# Designing a minibinder against a Morganellaceae Tox-REase-5 domain

The site on this Tox-REase-5 domain-containing protein from Morganellaceae posed a problem of mixed chemistry. It was built largely from loops, where acids, lysines, histidines and exposed backbone lay beside small hydrophobic patches. A binder had to cover those patches while giving partners to the polar groups it shielded from water.

Target sequence: MNKEYPAPDDDRKAKRDTNDIVSSEIGSGNNKSSYQIGKYNPDFWNNDNNVVSKNNCYAYACNICVDNIPDPCYRKYSRLVSSRRELEEGMEYDGLVKISDGNVTPRVQGTKDKPAWRVAVFATISGVDHFGYHFFREVWSGNLSDSYYFWAHKFHTEKVTNITYKEGKLNHLIRNPVVEMRELCNAKIVQPKYELVGYYLVKPDVKIGTP

Starting binder, a helical protein of 69 residues: MSSEEVYRILEARFREDNPDAYEALRDVMSARSEEEFRRRFKRHRRLLSANMFYIALNYFKELLARRRR

This is the structural model for those sequences.
Amino acid sequence: MNKEYPAPDDDRKAKRDTNDIVSSEIGSGNNKSSYQIGKYNPDFWNNDNNVVSKNNCYAYACNICVDNIPDPCYRKYSRLVSSRRELEEGMEYDGLVKISDGNVTPRVQGTKDKPAWRVAVFATISGVDHFGYHFFREVWSGNLSDSYYFWAHKFHTEKVTNITYKEGKLNHLIRNPVVEMRELCNAKIVQPKYELVGYYLVKPDVKIGTP
Amino acid sequence: MSSEEVYRILEARFREDNPDAYEALRDVMSARSEEEFRRRFKRHRRLLSANMFYIALNYFKELLARRRR
């Protein structure tokens, strides 16, 4: 039994970026595994200011375009997340699955008909005035003849980007969200200090909450 | 970068991309004290993220310090 396209409580207004892509293969020989990961498609998120202003990092990470800013705790707790534990509980309630970290190679099984992708999740360290979280989403280049993977993110109601803060690099792509978050924090673009919560798997049956 | 430079980058992006958040940010930055800044920020919590809070607060504190001279 396949679940339907995940959406907030008002499915009439939610939509997904449906540009599905080629499954990546992981492993060698008979131990290959694959998963389907979405193409980097910033135009879907960036070309309409109503979409830009009403979708945050979590909406982008889950590939669920909504009409009111969501939060990982709205479905479970009917309020905004205020701690790392609540963030983890809210994400799991929404259907995100924590996976092993420290390995930048995708480890998720999938097919072309069952897309799944990694997100990297960060939260402000303990003791801050305002709890914050941030998500990076792993995406595909969208080019079968030049196929590779990188990360993209959406700072709250800002536009989606795949470009590193430190643009002195050749391709300016976010290759490692932990490194990128560290650079953003060091440059004071992101404040206060954030720490890695972990990597999570997102599948199409994830549901997110809006007020 | 200085707190002002970081704030101006954020402000410029919002002016282009999210006018409602831009106006919320201007409301918050119009506060005359840190206490008032925090109260105004809470009113806009849906539009303004924790990251925006700290970027705006750091610049706001610099502005307050300039006034005391």

All structures and effects on binding were computed, and none was measured. Each mutant was compared with the template, the best design up to that point.

## The first and third helices

The first mutant combined Ile9Phe, Phe14Leu and Leu47Ile. Ile9 had no steady target contact, Phe14 lay against the target's Glu158, and the backbone of Leu47 hydrogen-bonded to the target's His156. It came out ahead in the prediction and became the template. Phe9 now reached the target's Ile189, while Leu14 and Ile47 touched the target only lightly. Covering that isoleucine with a ring may have helped, although no mutation was tested alone.

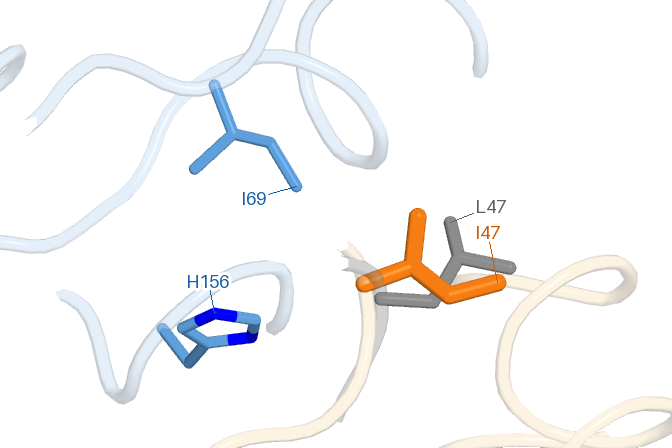
Leu47Ile beside the target's Ile69 and His156, with the old side chain gray, the new one orange and target residues blue. In every panel, a dashed line is a polar contact in that particular model; the text follows the consensus of the predictions, so the two can differ.

Val6Lys, Asp17Asn and Ile47Tyr came next. On the target, Val6 had rested on Lys188, Asp17 on Lys159, and Ile47 lightly on Ile69 and His156. Together they were expected to reduce affinity. Tyr47 settled on Ile69, but Asn17 left Lys159, and the binder's Tyr54 and Asn58 each lost a hydrogen bond. Adding a positive charge near one target lysine and removing an acid near another were plausible costs.

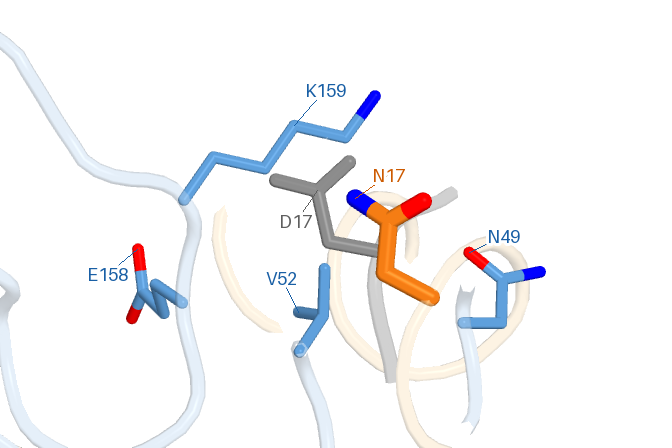
Asp17Asn with the target's Asn49, Val52, Glu158 and Lys159.

Lys42Glu reversed the charge of a third-helix residue that had no lasting target contact. The prediction put this mutant ahead, and it became the template. Glu42 hydrogen-bonded to the target's His130, and the binder's Arg46 regained its packing on the target's Ile69. A carboxylate can accept a hydrogen bond from histidine, which probably suited this spot.

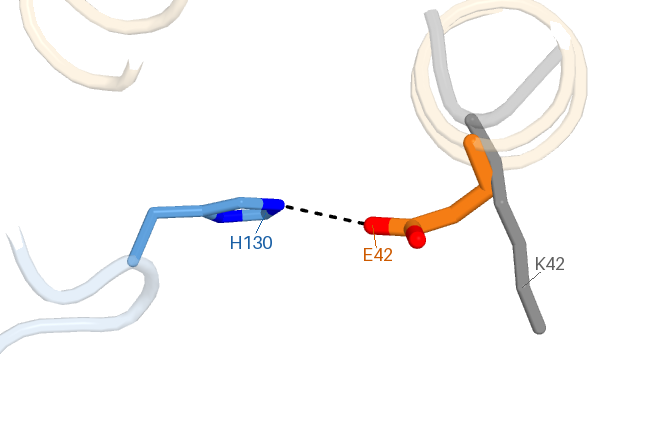
Lys42Glu and the target's His130.

Glu16Arg replaced a first-helix acid that just brushed the target's Asn49. Predicted affinity was about unchanged, so the template stayed. Arg16 found no steady partner, suggesting a peripheral position. The bond from Glu42 to the target's His130 also vanished, so that bond alone may not have explained the earlier gain.

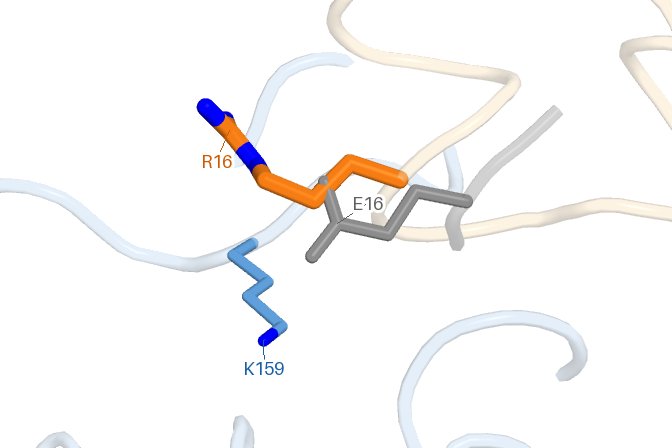
Glu16Arg near the target's Lys159.

## The faces toward His156 and Lys188

Leu14Ala and Leu48Tyr changed leucines that grazed the target's Glu158 and His156, respectively. This mutant came out behind in the prediction. Ala14 lost touch with the target, Tyr48 added no contact, and the binder's Glu42 and Arg46 lost their contacts with the target's His130 and Ile69. The leucines may have supported the binder's own shape.

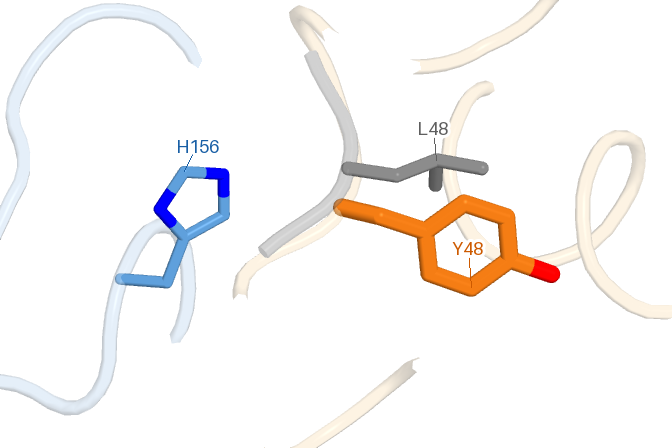
Leu48Tyr beside the target's His156.

Val6Ala and Ile55Val trimmed residues in the first and fourth helices, both in light contact with the target around Lys188 and Gln191. The pair was expected to enhance affinity and was carried forward. Val55 packed on Gln191 and Ala6 still grazed the target, while the binder's Asp17 gained a hydrogen bond to the backbone of the target's Lys159. Smaller side chains perhaps let the helices seat more closely.

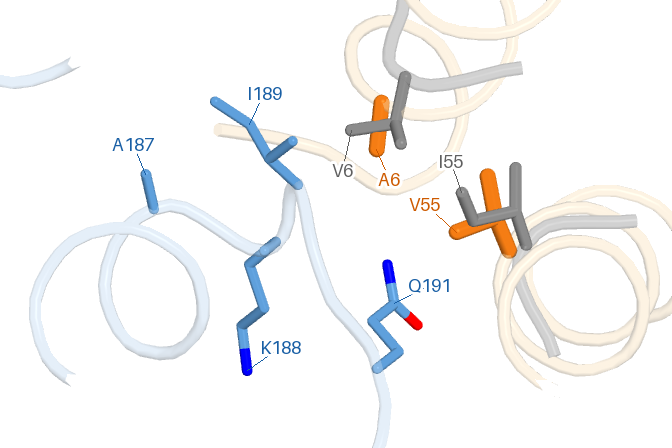
Ile55Val and Val6Ala with the target's Ala187, Lys188, Ile189 and Gln191.

Ser3Asn, Tyr7Phe and Asp27Glu altered residues of the first two helices that had no steady target partners. The mutant finished about level in the prediction and was not kept. Asn3 hydrogen-bonded to the target's Lys188, while the other two stayed clear. A bond at an exposed edge competes with water and may have been worth little.

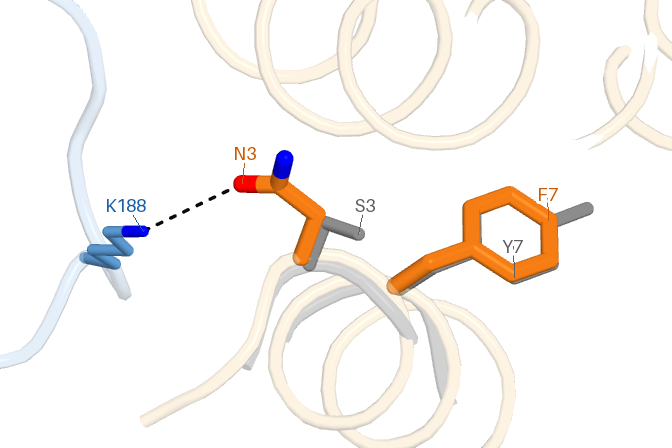
Ser3Asn and Tyr7Phe near the target's Lys188.

In Glu16Asp with Met52Ala, the glutamate had been making no steady contact, whereas the fourth-helix methionine had packed on the target's His156. This combination came out ahead in the prediction and became the template. Asp16 brushed the target's Lys159, and Ala52 made no steady contact. The binder's Phe9 gained packing on the target's Tyr165, and Arg46 exchanged a hydrogen bond to the target's Asn68 for one from its own backbone to His156. Removing methionine may have made room, but the shorter acid could also have contributed.

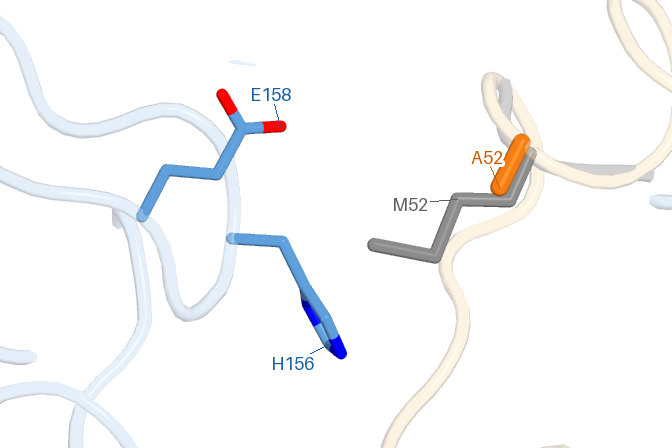
Met52Ala with the target's His156 and Glu158.

## The loop from His156 to Lys159

Asp17Asn was then tried alone. The aspartate had packed on the target's Glu158, despite their like charges, and on Lys159, whose backbone it hydrogen-bonded. The mutation was expected to reduce affinity sharply. Asn17 kept only the packing on Lys159, and the neighboring Asn18 loosened its hold on the target's Thr157. Since the side chains are similar in size, the carboxylate itself probably mattered, accepting a backbone hydrogen bond beside a positive lysine.

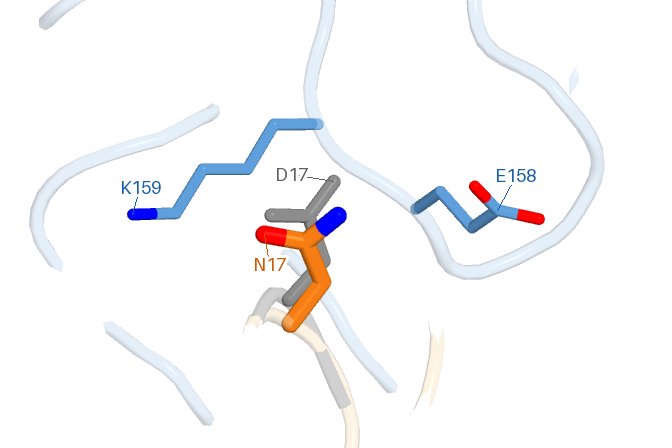
Asp17Asn with the target's Glu158 and Lys159.

Asp17Pro removed the same aspartate, while Arg38Leu removed a third-helix salt bridge to the target's Asp129. The mutant fell far behind in the prediction. No reliable bound arrangement emerged, so new contacts could not be assigned. Losing two charged partners and putting proline in a helix were all possible causes.

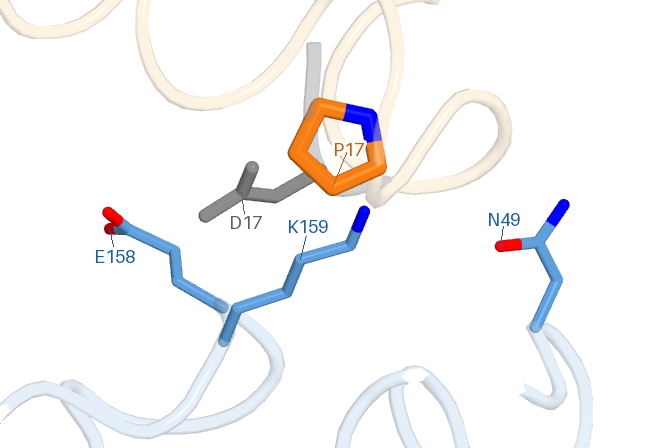
Asp17Pro, laid onto the template's pose, with the target's Asn49, Glu158 and Lys159.

Leu48Gln put an amide in the loop before the fourth helix, where leucine had skimmed the target's His156. It was expected to reduce affinity. Gln48 skimmed the same histidine, but the binder's Asn18 and Phe41 stopped packing on the target's Thr157 and His130. As with tyrosine here, the local contact explained little; leucine may have steadied the binder's loop.

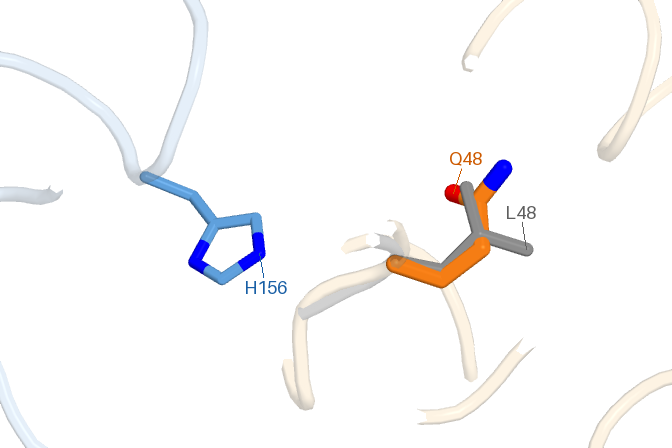
Leu48Gln beside the target's His156.

Ala21Phe was paired with Asn51Ile. Ala21, in the second helix, had just reached the target's Thr157, and Asn51, in the fourth, had hydrogen-bonded to the target backbone at Ile189 and Gln191. The prediction placed the pair far behind. On the target, Phe21 packed on His156 and Ile51 on Phe155, Val190 and Tyr194, but the Asn51 bonds disappeared, as did the backbone bond made by Asp17. Extra hydrophobic contact apparently could not repay these losses.

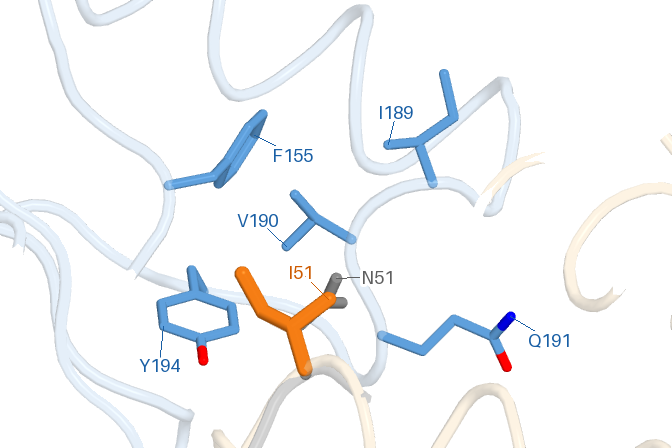
Asn51Ile among the target's Phe155, Ile189, Val190, Gln191 and Tyr194.

Asn18Leu and Ser49Asp changed two binder loops. Asn18 had packed on the target's Ser53 and hydrogen-bonded to Thr157, while Ser49 lay on the target's His156. Little change in affinity was expected, and the template stood. Leu18 packed on Ser53, Thr157 and Glu158, Asp49 stayed on His156, and Asp17 traded its backbone bond for a salt bridge to the target's Lys159. These gains and losses may have cancelled.

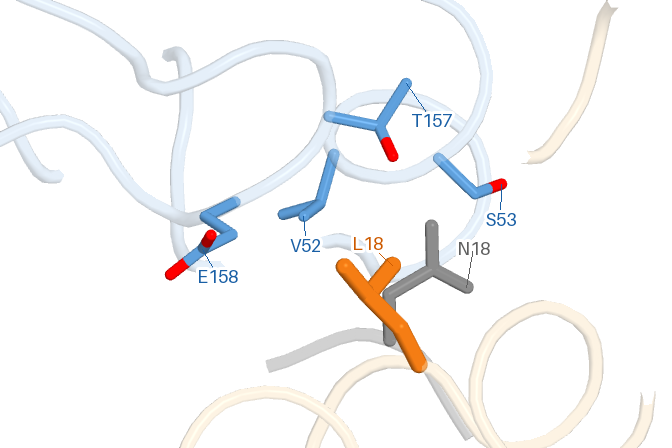
Asn18Leu with the target's Val52, Ser53, Thr157 and Glu158.

## Around His130 and Gln191

Phe41Trp and Arg45Leu altered the third helix, where Phe41 had packed on the target's His130 and Arg45 had brushed its Leu80. This mutant came out behind in the prediction. Neither replacement held a steady contact, and Glu42 lost its bond to His130. The larger ring may have fitted poorly, though its effect was not isolated.

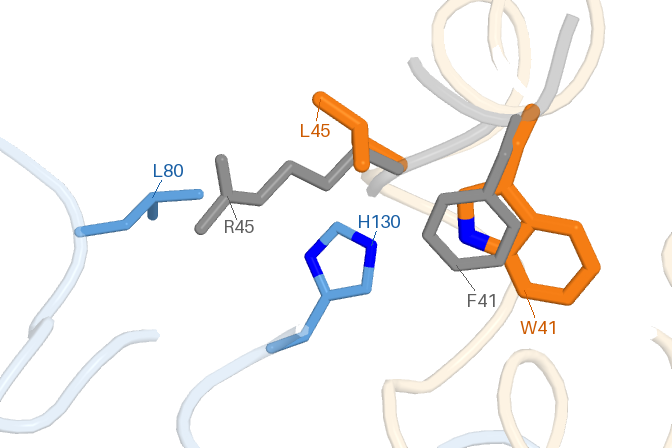
Phe41Trp and Arg45Leu with the target's Leu80 and His130.

Asn58Arg replaced a fourth-helix amide that hydrogen-bonded to the target's Gln191. The prediction was essentially a tie, and the template was retained. Arg58 lay along the target's Lys188, and the binder's Met1 gained a backbone bond to the target's Ala187, while a few other contacts lapsed. The original bond seemed replaceable.

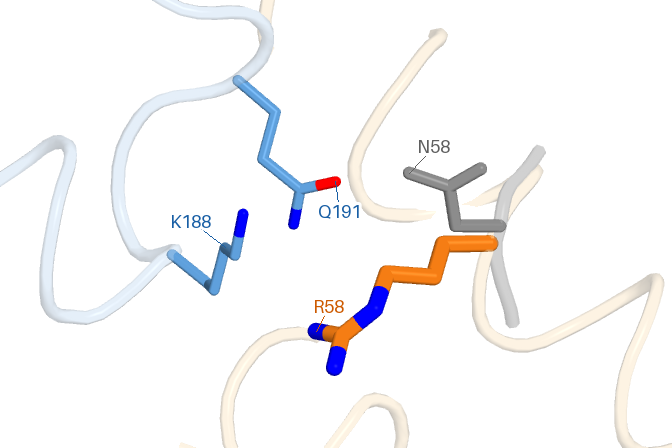
Asn58Arg with the target's Lys188 and Gln191.

Arg13His, Leu14His and Tyr54Ser were made together. Arg13 had formed a salt bridge with the target's Glu158, on which Leu14 also packed. Tyr54 had hydrogen-bonded to the target backbone at Asp129 and His130 and packed on His130, Gln191 and Pro192. A large reduction in affinity was expected. His14 hydrogen-bonded to Glu158, but His13 merely grazed it, and Ser54 touched only Gln191. Losing the salt bridge or the tyrosine's reach across two target loops could each have been costly.

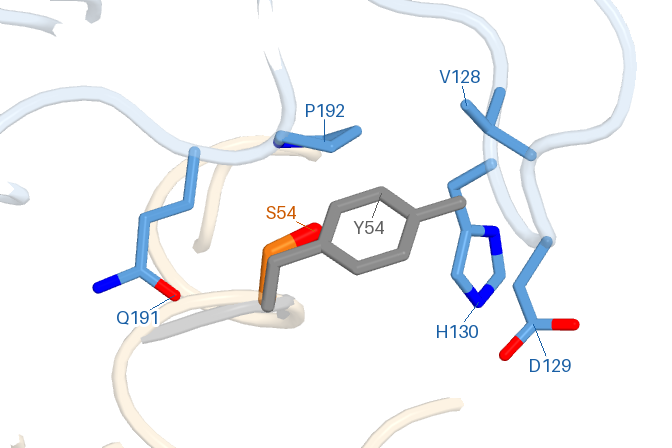
Tyr54Ser with the target's Val128, Asp129, His130, Gln191 and Pro192.

Ala6Tyr and Leu14Glu replaced first-helix residues that packed on the target's Lys188 and Glu158, respectively. The mutant came out far behind in the prediction, and no convincing complex was obtained. Tyrosine may have crowded a tight spot, and Glu14 may have repelled Glu158.

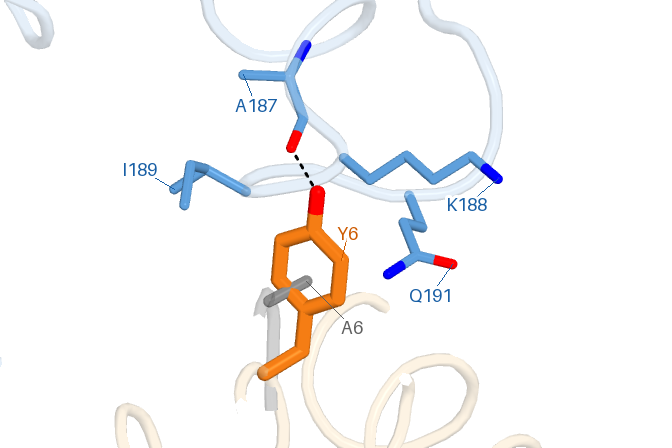
Ala6Tyr with the target's Ala187, Lys188, Ile189 and Gln191.

## The whole interface

The best design carried Val6Ala, Ile9Phe, Phe14Leu, Glu16Asp, Lys42Glu, Leu47Ile, Met52Ala and Ile55Val. It came out far ahead of the start in the prediction, with a confidently modelled interface.

Its sequence: MSSEEAYRFLEARLRDDNPDAYEALRDVMSARSEEEFRRRFERHRRILSANAFYVALNYFKELLARRRR

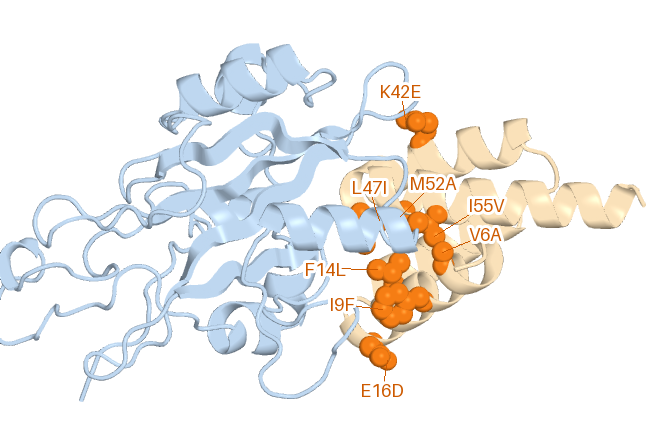
The final complex, with the target pale blue, the binder pale orange and side chains that differ from the start as orange spheres.

The predictions favored matched polar partners for this target's loops. Single mutations supported aspartate at binder position 17, beside the target's Lys159, glutamate at 42, beside its His130, and leucine at 48. Evidence from combined mutations also favored keeping the binder's Arg13 and Arg38 against the target's Glu158 and Asp129, Asn51 and Tyr54 against exposed target backbone, and Phe41 on His130.

With the same caution, the predictions favored an aromatic ring at binder position 9, over the target's Tyr165 and Ile189, leucine at 14, and small side chains at 6, 52 and 55. They argued against bulk at 6, tiny or polar residues at 14, loss of the acid at 17, and trading the backbone hydrogen bonds of Asn51 for hydrophobic contact.